The starting design was a 113-residue nanobody, modelled against a histidine kinase-like protein from Actinomycetes. It sat across several target strands and the loops beside them, touching the surface with all three of its binding loops (CDRs). Nothing here was measured: the structures were predicted, and each edit's effect was inferred from the computed interface.

Target sequence, possibly one domain of the protein: MPVVRFGFSPAPVHVRTARLVASSVAQQAPLPGELLSEVRQATGEACSRAVVRHRRFGISDLVRMQLTIGAHFVAEVADFAPVTSTQLRDVSPDPADLTTQTADDDTLTEEVALTLLAGLVTDLQVIEAPDGIGSIVRMSWPL

Starting nanobody: DVQLQASGGGSVQAGGSLRLSCVASQNLDELFSVGWYRQVPGSQRERVALIRPSKIKYAGSVEGRFTISRDNAKNSIYLQMNNLKPEDSAVYYCRASDFSDYWGQGTQVTVSS

Residues are numbered sequentially along each chain, not by an antibody scheme. In CDR3, the nanobody's F99 lay against a strand surface made of the target's R64, M65, Q66, E76, V77, A78 and I136. F32 in CDR1 rested on the target's R64, A78 and F80. In CDR2, R52 leaned on target F80 and hydrogen-bonded to its backbone, while S54 bonded to target D61 through both backbone and side chain. The framework's R47 added a salt bridge to target D131.

Each trial edited the best design so far, called the baseline, and was judged against it.

The first trial, R52E in CDR2, was predicted to leave binding about the same. The arginine's contacts with target F80 disappeared, and the glutamate settled against target I133, close to the like charge of D131. New contacts may have compensated: the nanobody's P53 met target D61 and F80, and its F99 made a backbone hydrogen bond to target R138.

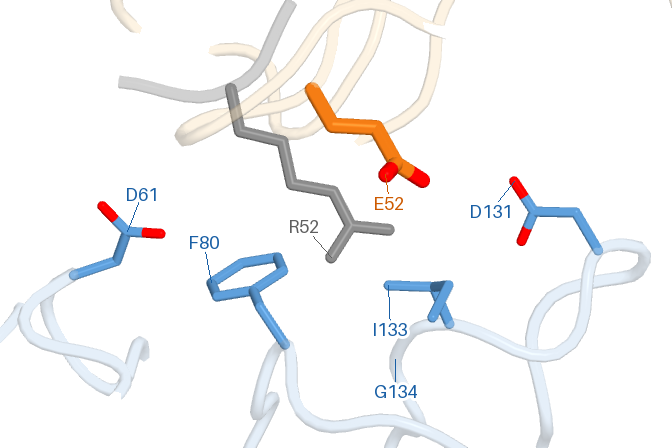
R52E, with the old side chain in gray, the new one in orange, and target residues including D61, F80, D131 and I133 in blue. Each close-up shows one of several predicted models, with close polar atoms joined by dashes; some don't hold up in repeat predictions, and the text doesn't count them.

Trial 2 paired S54T in CDR2 with F99A in CDR3 and was predicted to weaken binding severely. The nanobody could no longer be placed reliably on the target. Replacing a broadly engaged aromatic ring with a methyl group seemed the likelier cause, but the branched threonine beside target D61 could have contributed.

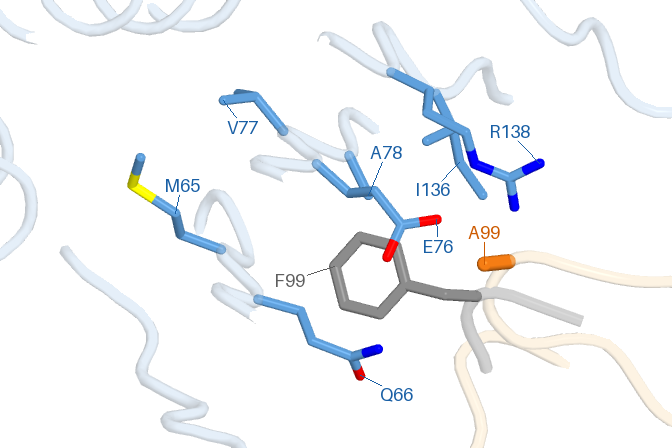
F99A, with target residues including M65, Q66, E76, A78 and I136.

F32I, in CDR1, was predicted to weaken binding sharply in trial 3. With no dependable pose, there were no new contacts to inspect. Isoleucine is hydrophobic too, so the loss suggested that shape mattered: a branched side chain may not fit where a flat ring lay against target R64, A78 and F80.

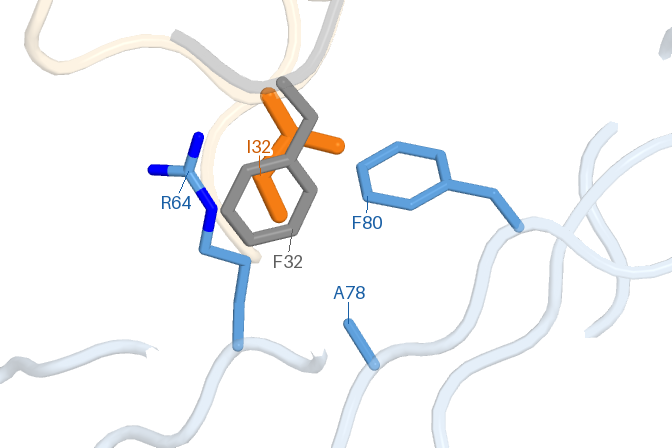
F32I beside target R64, A78 and F80.

Trial 4 made D29E in CDR1, with no appreciable change in predicted binding. The edit kept the negative charge and lengthened the side chain by one carbon, and neither version touched the target consistently.

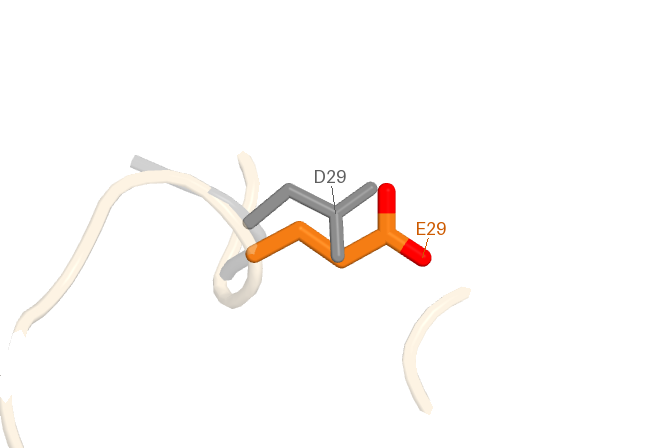
D29E, with no target residue close enough to be drawn.

Together, K57T in CDR2 and D101S in CDR3 were predicted to strengthen binding in trial 5. Position 57 lost a glancing contact with target I133, while position 101 still only brushed target P130. More happened around target D131: the nanobody's S33 gained packing and a hydrogen bond there, and its R47 traded the salt bridge for a bond to that residue's backbone. The nanobody's F99 also lost touch with target V77. The benefit may have been indirect, and neither edit could be credited alone. Both entered the baseline.

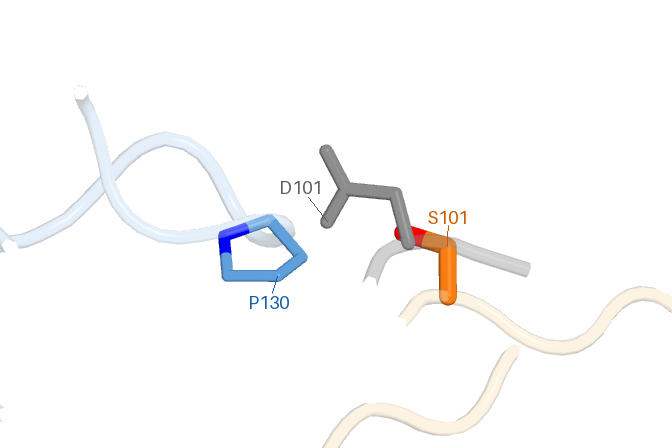
D101S beside target P130.

Trial 6 combined S54G with the reversal S101D, and predicted binding stayed about level. The pose shifted, with glycine only grazing target D61, where serine had made hydrogen bonds, and the aspartate losing touch with target P130. The nanobody's S33 and R47 gave up their new bonds to target D131, while its R52 gained a salt bridge there, perhaps offsetting the losses. Neither edit was kept.

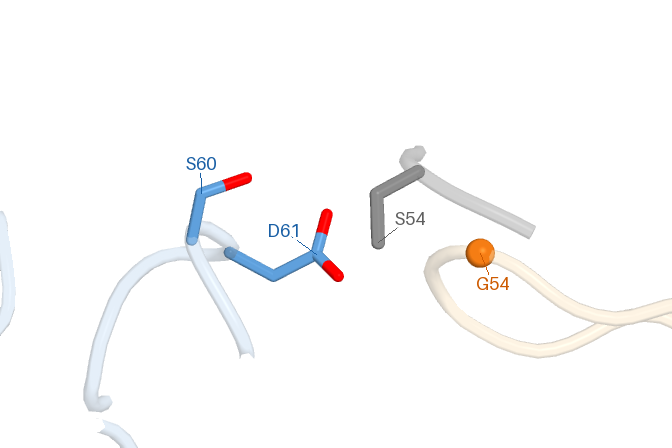
S54G beside target S60 and D61.

In trial 7, S101T made little difference to predicted binding. Like serine, threonine only skimmed target P130, so its extra methyl group apparently had little to gain or disturb.

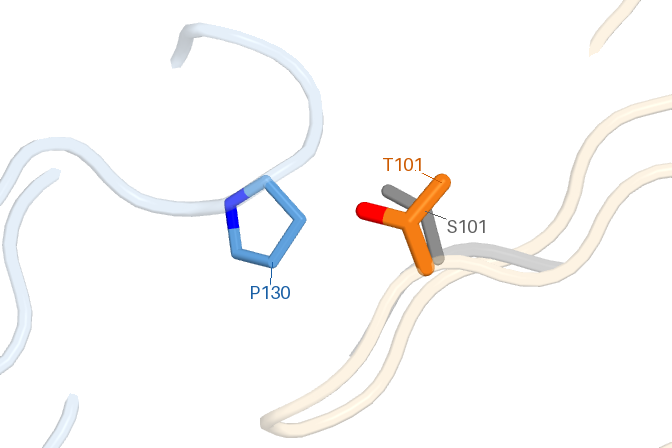
S101T beside target P130.

Trial 8 tried F99Y, which was predicted to weaken binding. Tyrosine kept most of the ring's contacts and added hydrogen bonds to the backbone of target M65 and Q66, but lost A78. The nanobody's S33 also let go of target D131, and its R47 returned to the salt bridge. Accommodating the hydroxyl may have nudged the interface at a cost the new bonds could not repay.

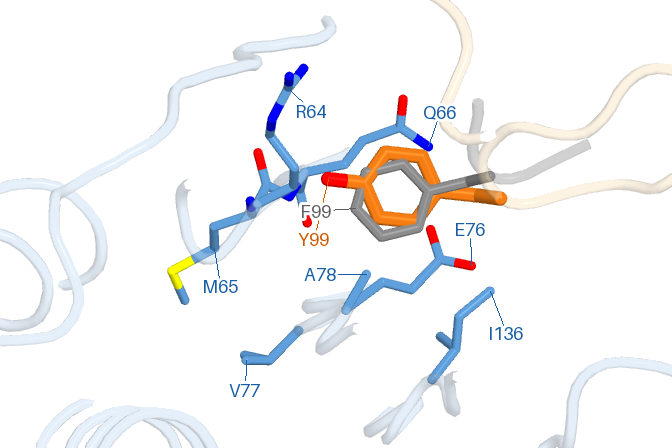
F99Y among target residues including R64, M65, Q66 and A78.

The pairing of D29L and R52S in trial 9 was predicted to weaken binding. Position 29 lost its faint contact with target R64. The nanobody's R52 had by now been making a salt bridge to target D61 as well as its bond to the F80 backbone, whereas the short serine merely grazed I133. The nanobody's F32 also lost all its packing, despite new contacts elsewhere. That might explain the result, but neither edit could be singled out, especially as R52E had been tolerated.

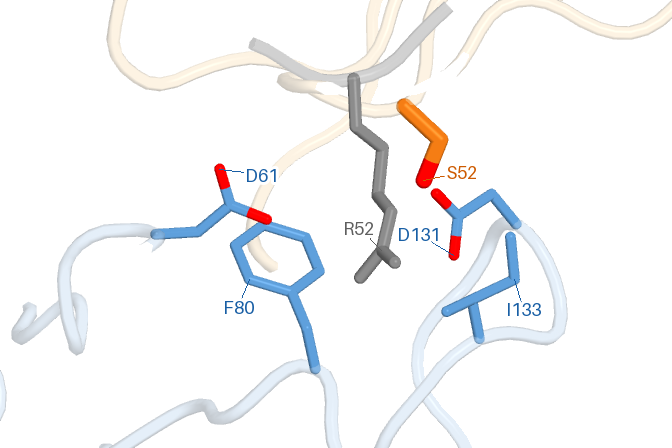
R52S with target D61, F80, D131 and I133.

With F32N, trial 10 was predicted to weaken binding. Asparagine still lay against target R64 and F80 but no longer reached A78, presumably covering the patch less well than the ring. Unlike isoleucine on the earlier baseline, its flat amide allowed a defined pose, again hinting that shape counted alongside hydrophobicity.

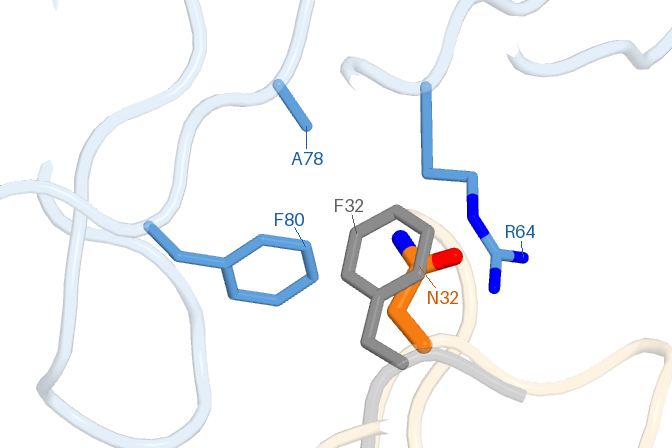
F32N beside target R64, A78 and F80.

Trial 11 introduced P53Q in CDR2 and left predicted binding essentially unchanged. Proline had lightly touched target D61 and R64, while glutamine pressed against D61. That gain may have been cancelled elsewhere: the nanobody's R52 and S54 lost hydrogen bonds to target F80 and D61 respectively, and its R95 stopped packing against target D131.

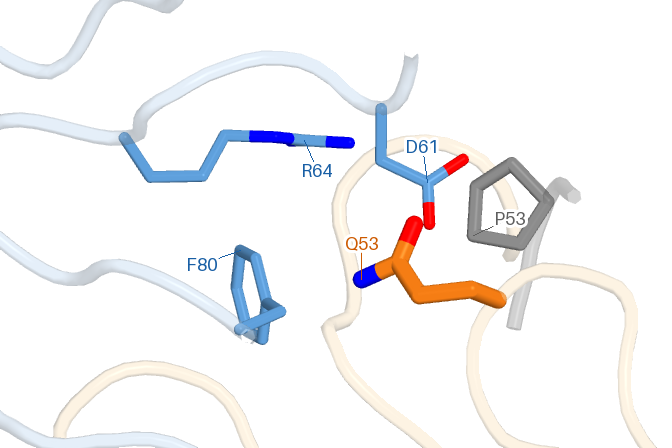
P53Q with target D61, R64 and F80.

S33F in CDR1, the edit in trial 12, was predicted to weaken binding. Serine had nestled against target D131 and hydrogen-bonded to it, but phenylalanine found no lasting contact. The nanobody's Y37 picked up a bond to that aspartate, while its R95 lost contacts with target P130 and D131. A small hydroxyl side chain probably suited this acidic loop better than a bulky nonpolar ring.

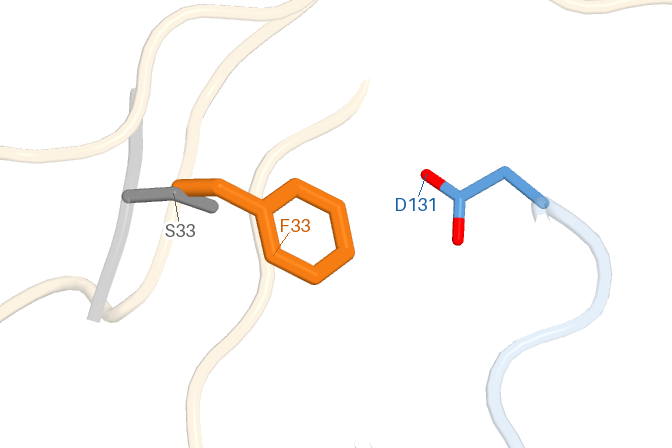
S33F beside target D131.

Trial 13 made L31F in CDR1, and the change was predicted to strengthen binding. Both leucine and phenylalanine only brushed target R64, so the contacts did not explain the gain. L31F joined K57T and D101S in the baseline.

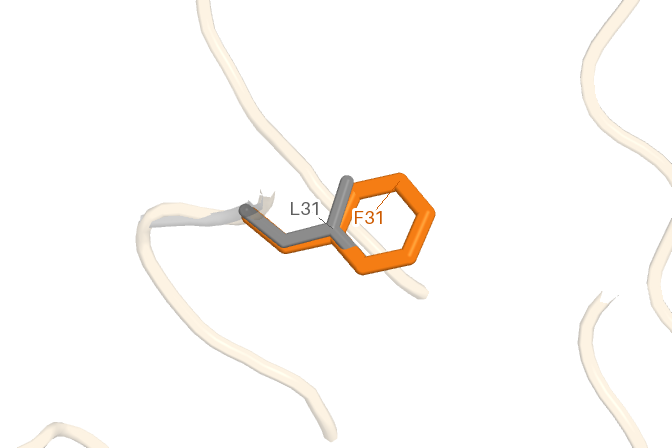
L31F, with no target residue near enough to be shown.

In trial 14, S54G on its own was predicted to strengthen binding substantially. Glycine gave up the side-chain hydrogen bond to target D61 but kept the backbone one. The nanobody's F32 now reached target I133, and its Y37 and R47 gained contacts with target D131, although its R52 lost the salt bridge to target D61 and its R95 a bond to target P130. Glycine's small size and flexibility may have let the nanobody settle more favorably. Any such benefit seemed to depend on context, since trial 6 had shown no gain with L31 and D101 in the nanobody. This time the edit was carried forward.

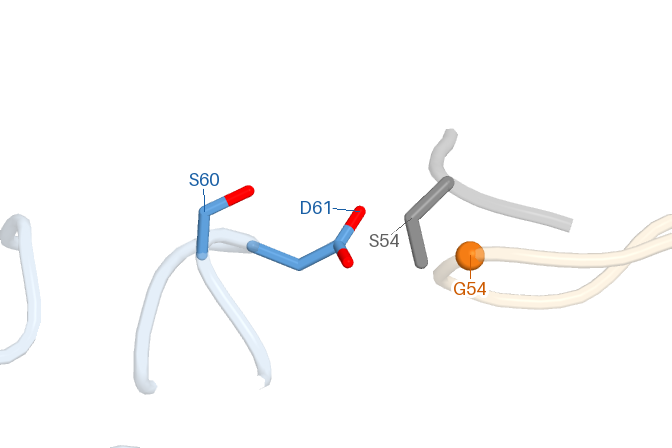
S54G with target S60 and D61.

Trial 15 tested D98L in CDR3, which was predicted to weaken binding drastically. The aspartate had formed a salt bridge with target R5, and with leucine no trustworthy pose emerged. Removing that arginine's charged partner was a plausible cause.

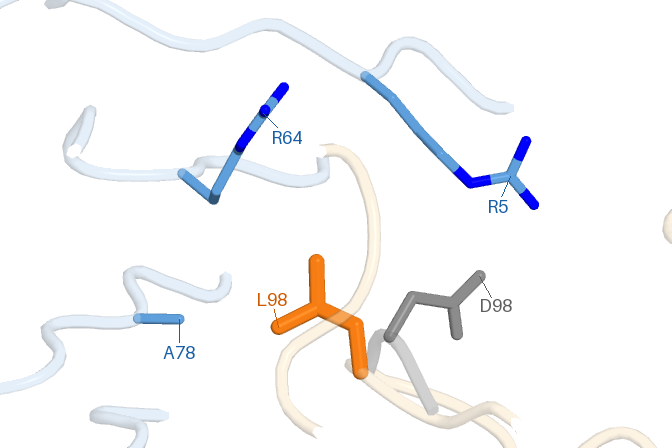
D98L with target R5, R64 and A78.

The best design was therefore the one from trial 14, carrying L31F, S54G, K57T and D101S. Its interface was modelled with confidence, and it was predicted to bind far more strongly than the starting nanobody.

Final sequence: DVQLQASGGGSVQAGGSLRLSCVASQNLDEFFSVGWYRQVPGSQRERVALIRPGKITYAGSVEGRFTISRDNAKNSIYLQMNNLKPEDSAVYYCRASDFSSYWGQGTQVTVSS

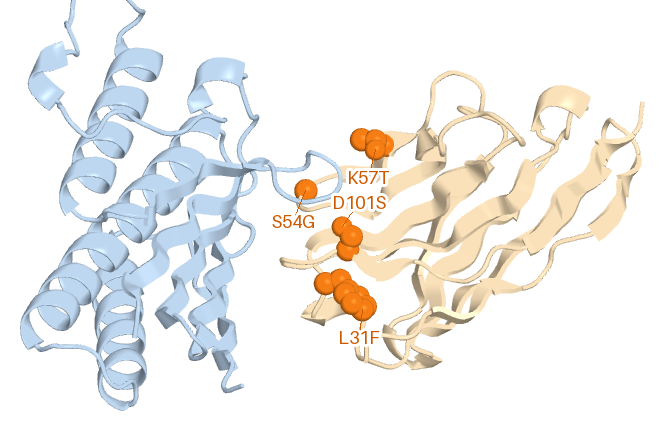
The final complex, with the target in pale blue, the nanobody in pale orange and the side chains that differ from the start as orange spheres.

For this target, the predictions favored two phenylalanines on the binder: F99 against the strand surface around target R64, Q66, A78 and I136, and F32 against target R64, A78, F80 and I133. They also favored an acidic binder residue, D98, opposite target R5. Target D131 was best served by polar partners, including the binder's small S33. The binder's Y37, R47, R95 and S97 completed that network in the final model, though none was edited.

At the edges, the preferred binder combined glycine at 54, bonding to target D61 through its backbone, with F31, T57 and S101. Binder positions 29, 52, 53 and 101 each tolerated at least one alternative. The predictions argued against a branched or small polar side chain at 32, an added hydroxyl at 99, a bulky ring at 33 and a nonpolar replacement at 98, as well as the pairs S54T with F99A and D29L with R52S.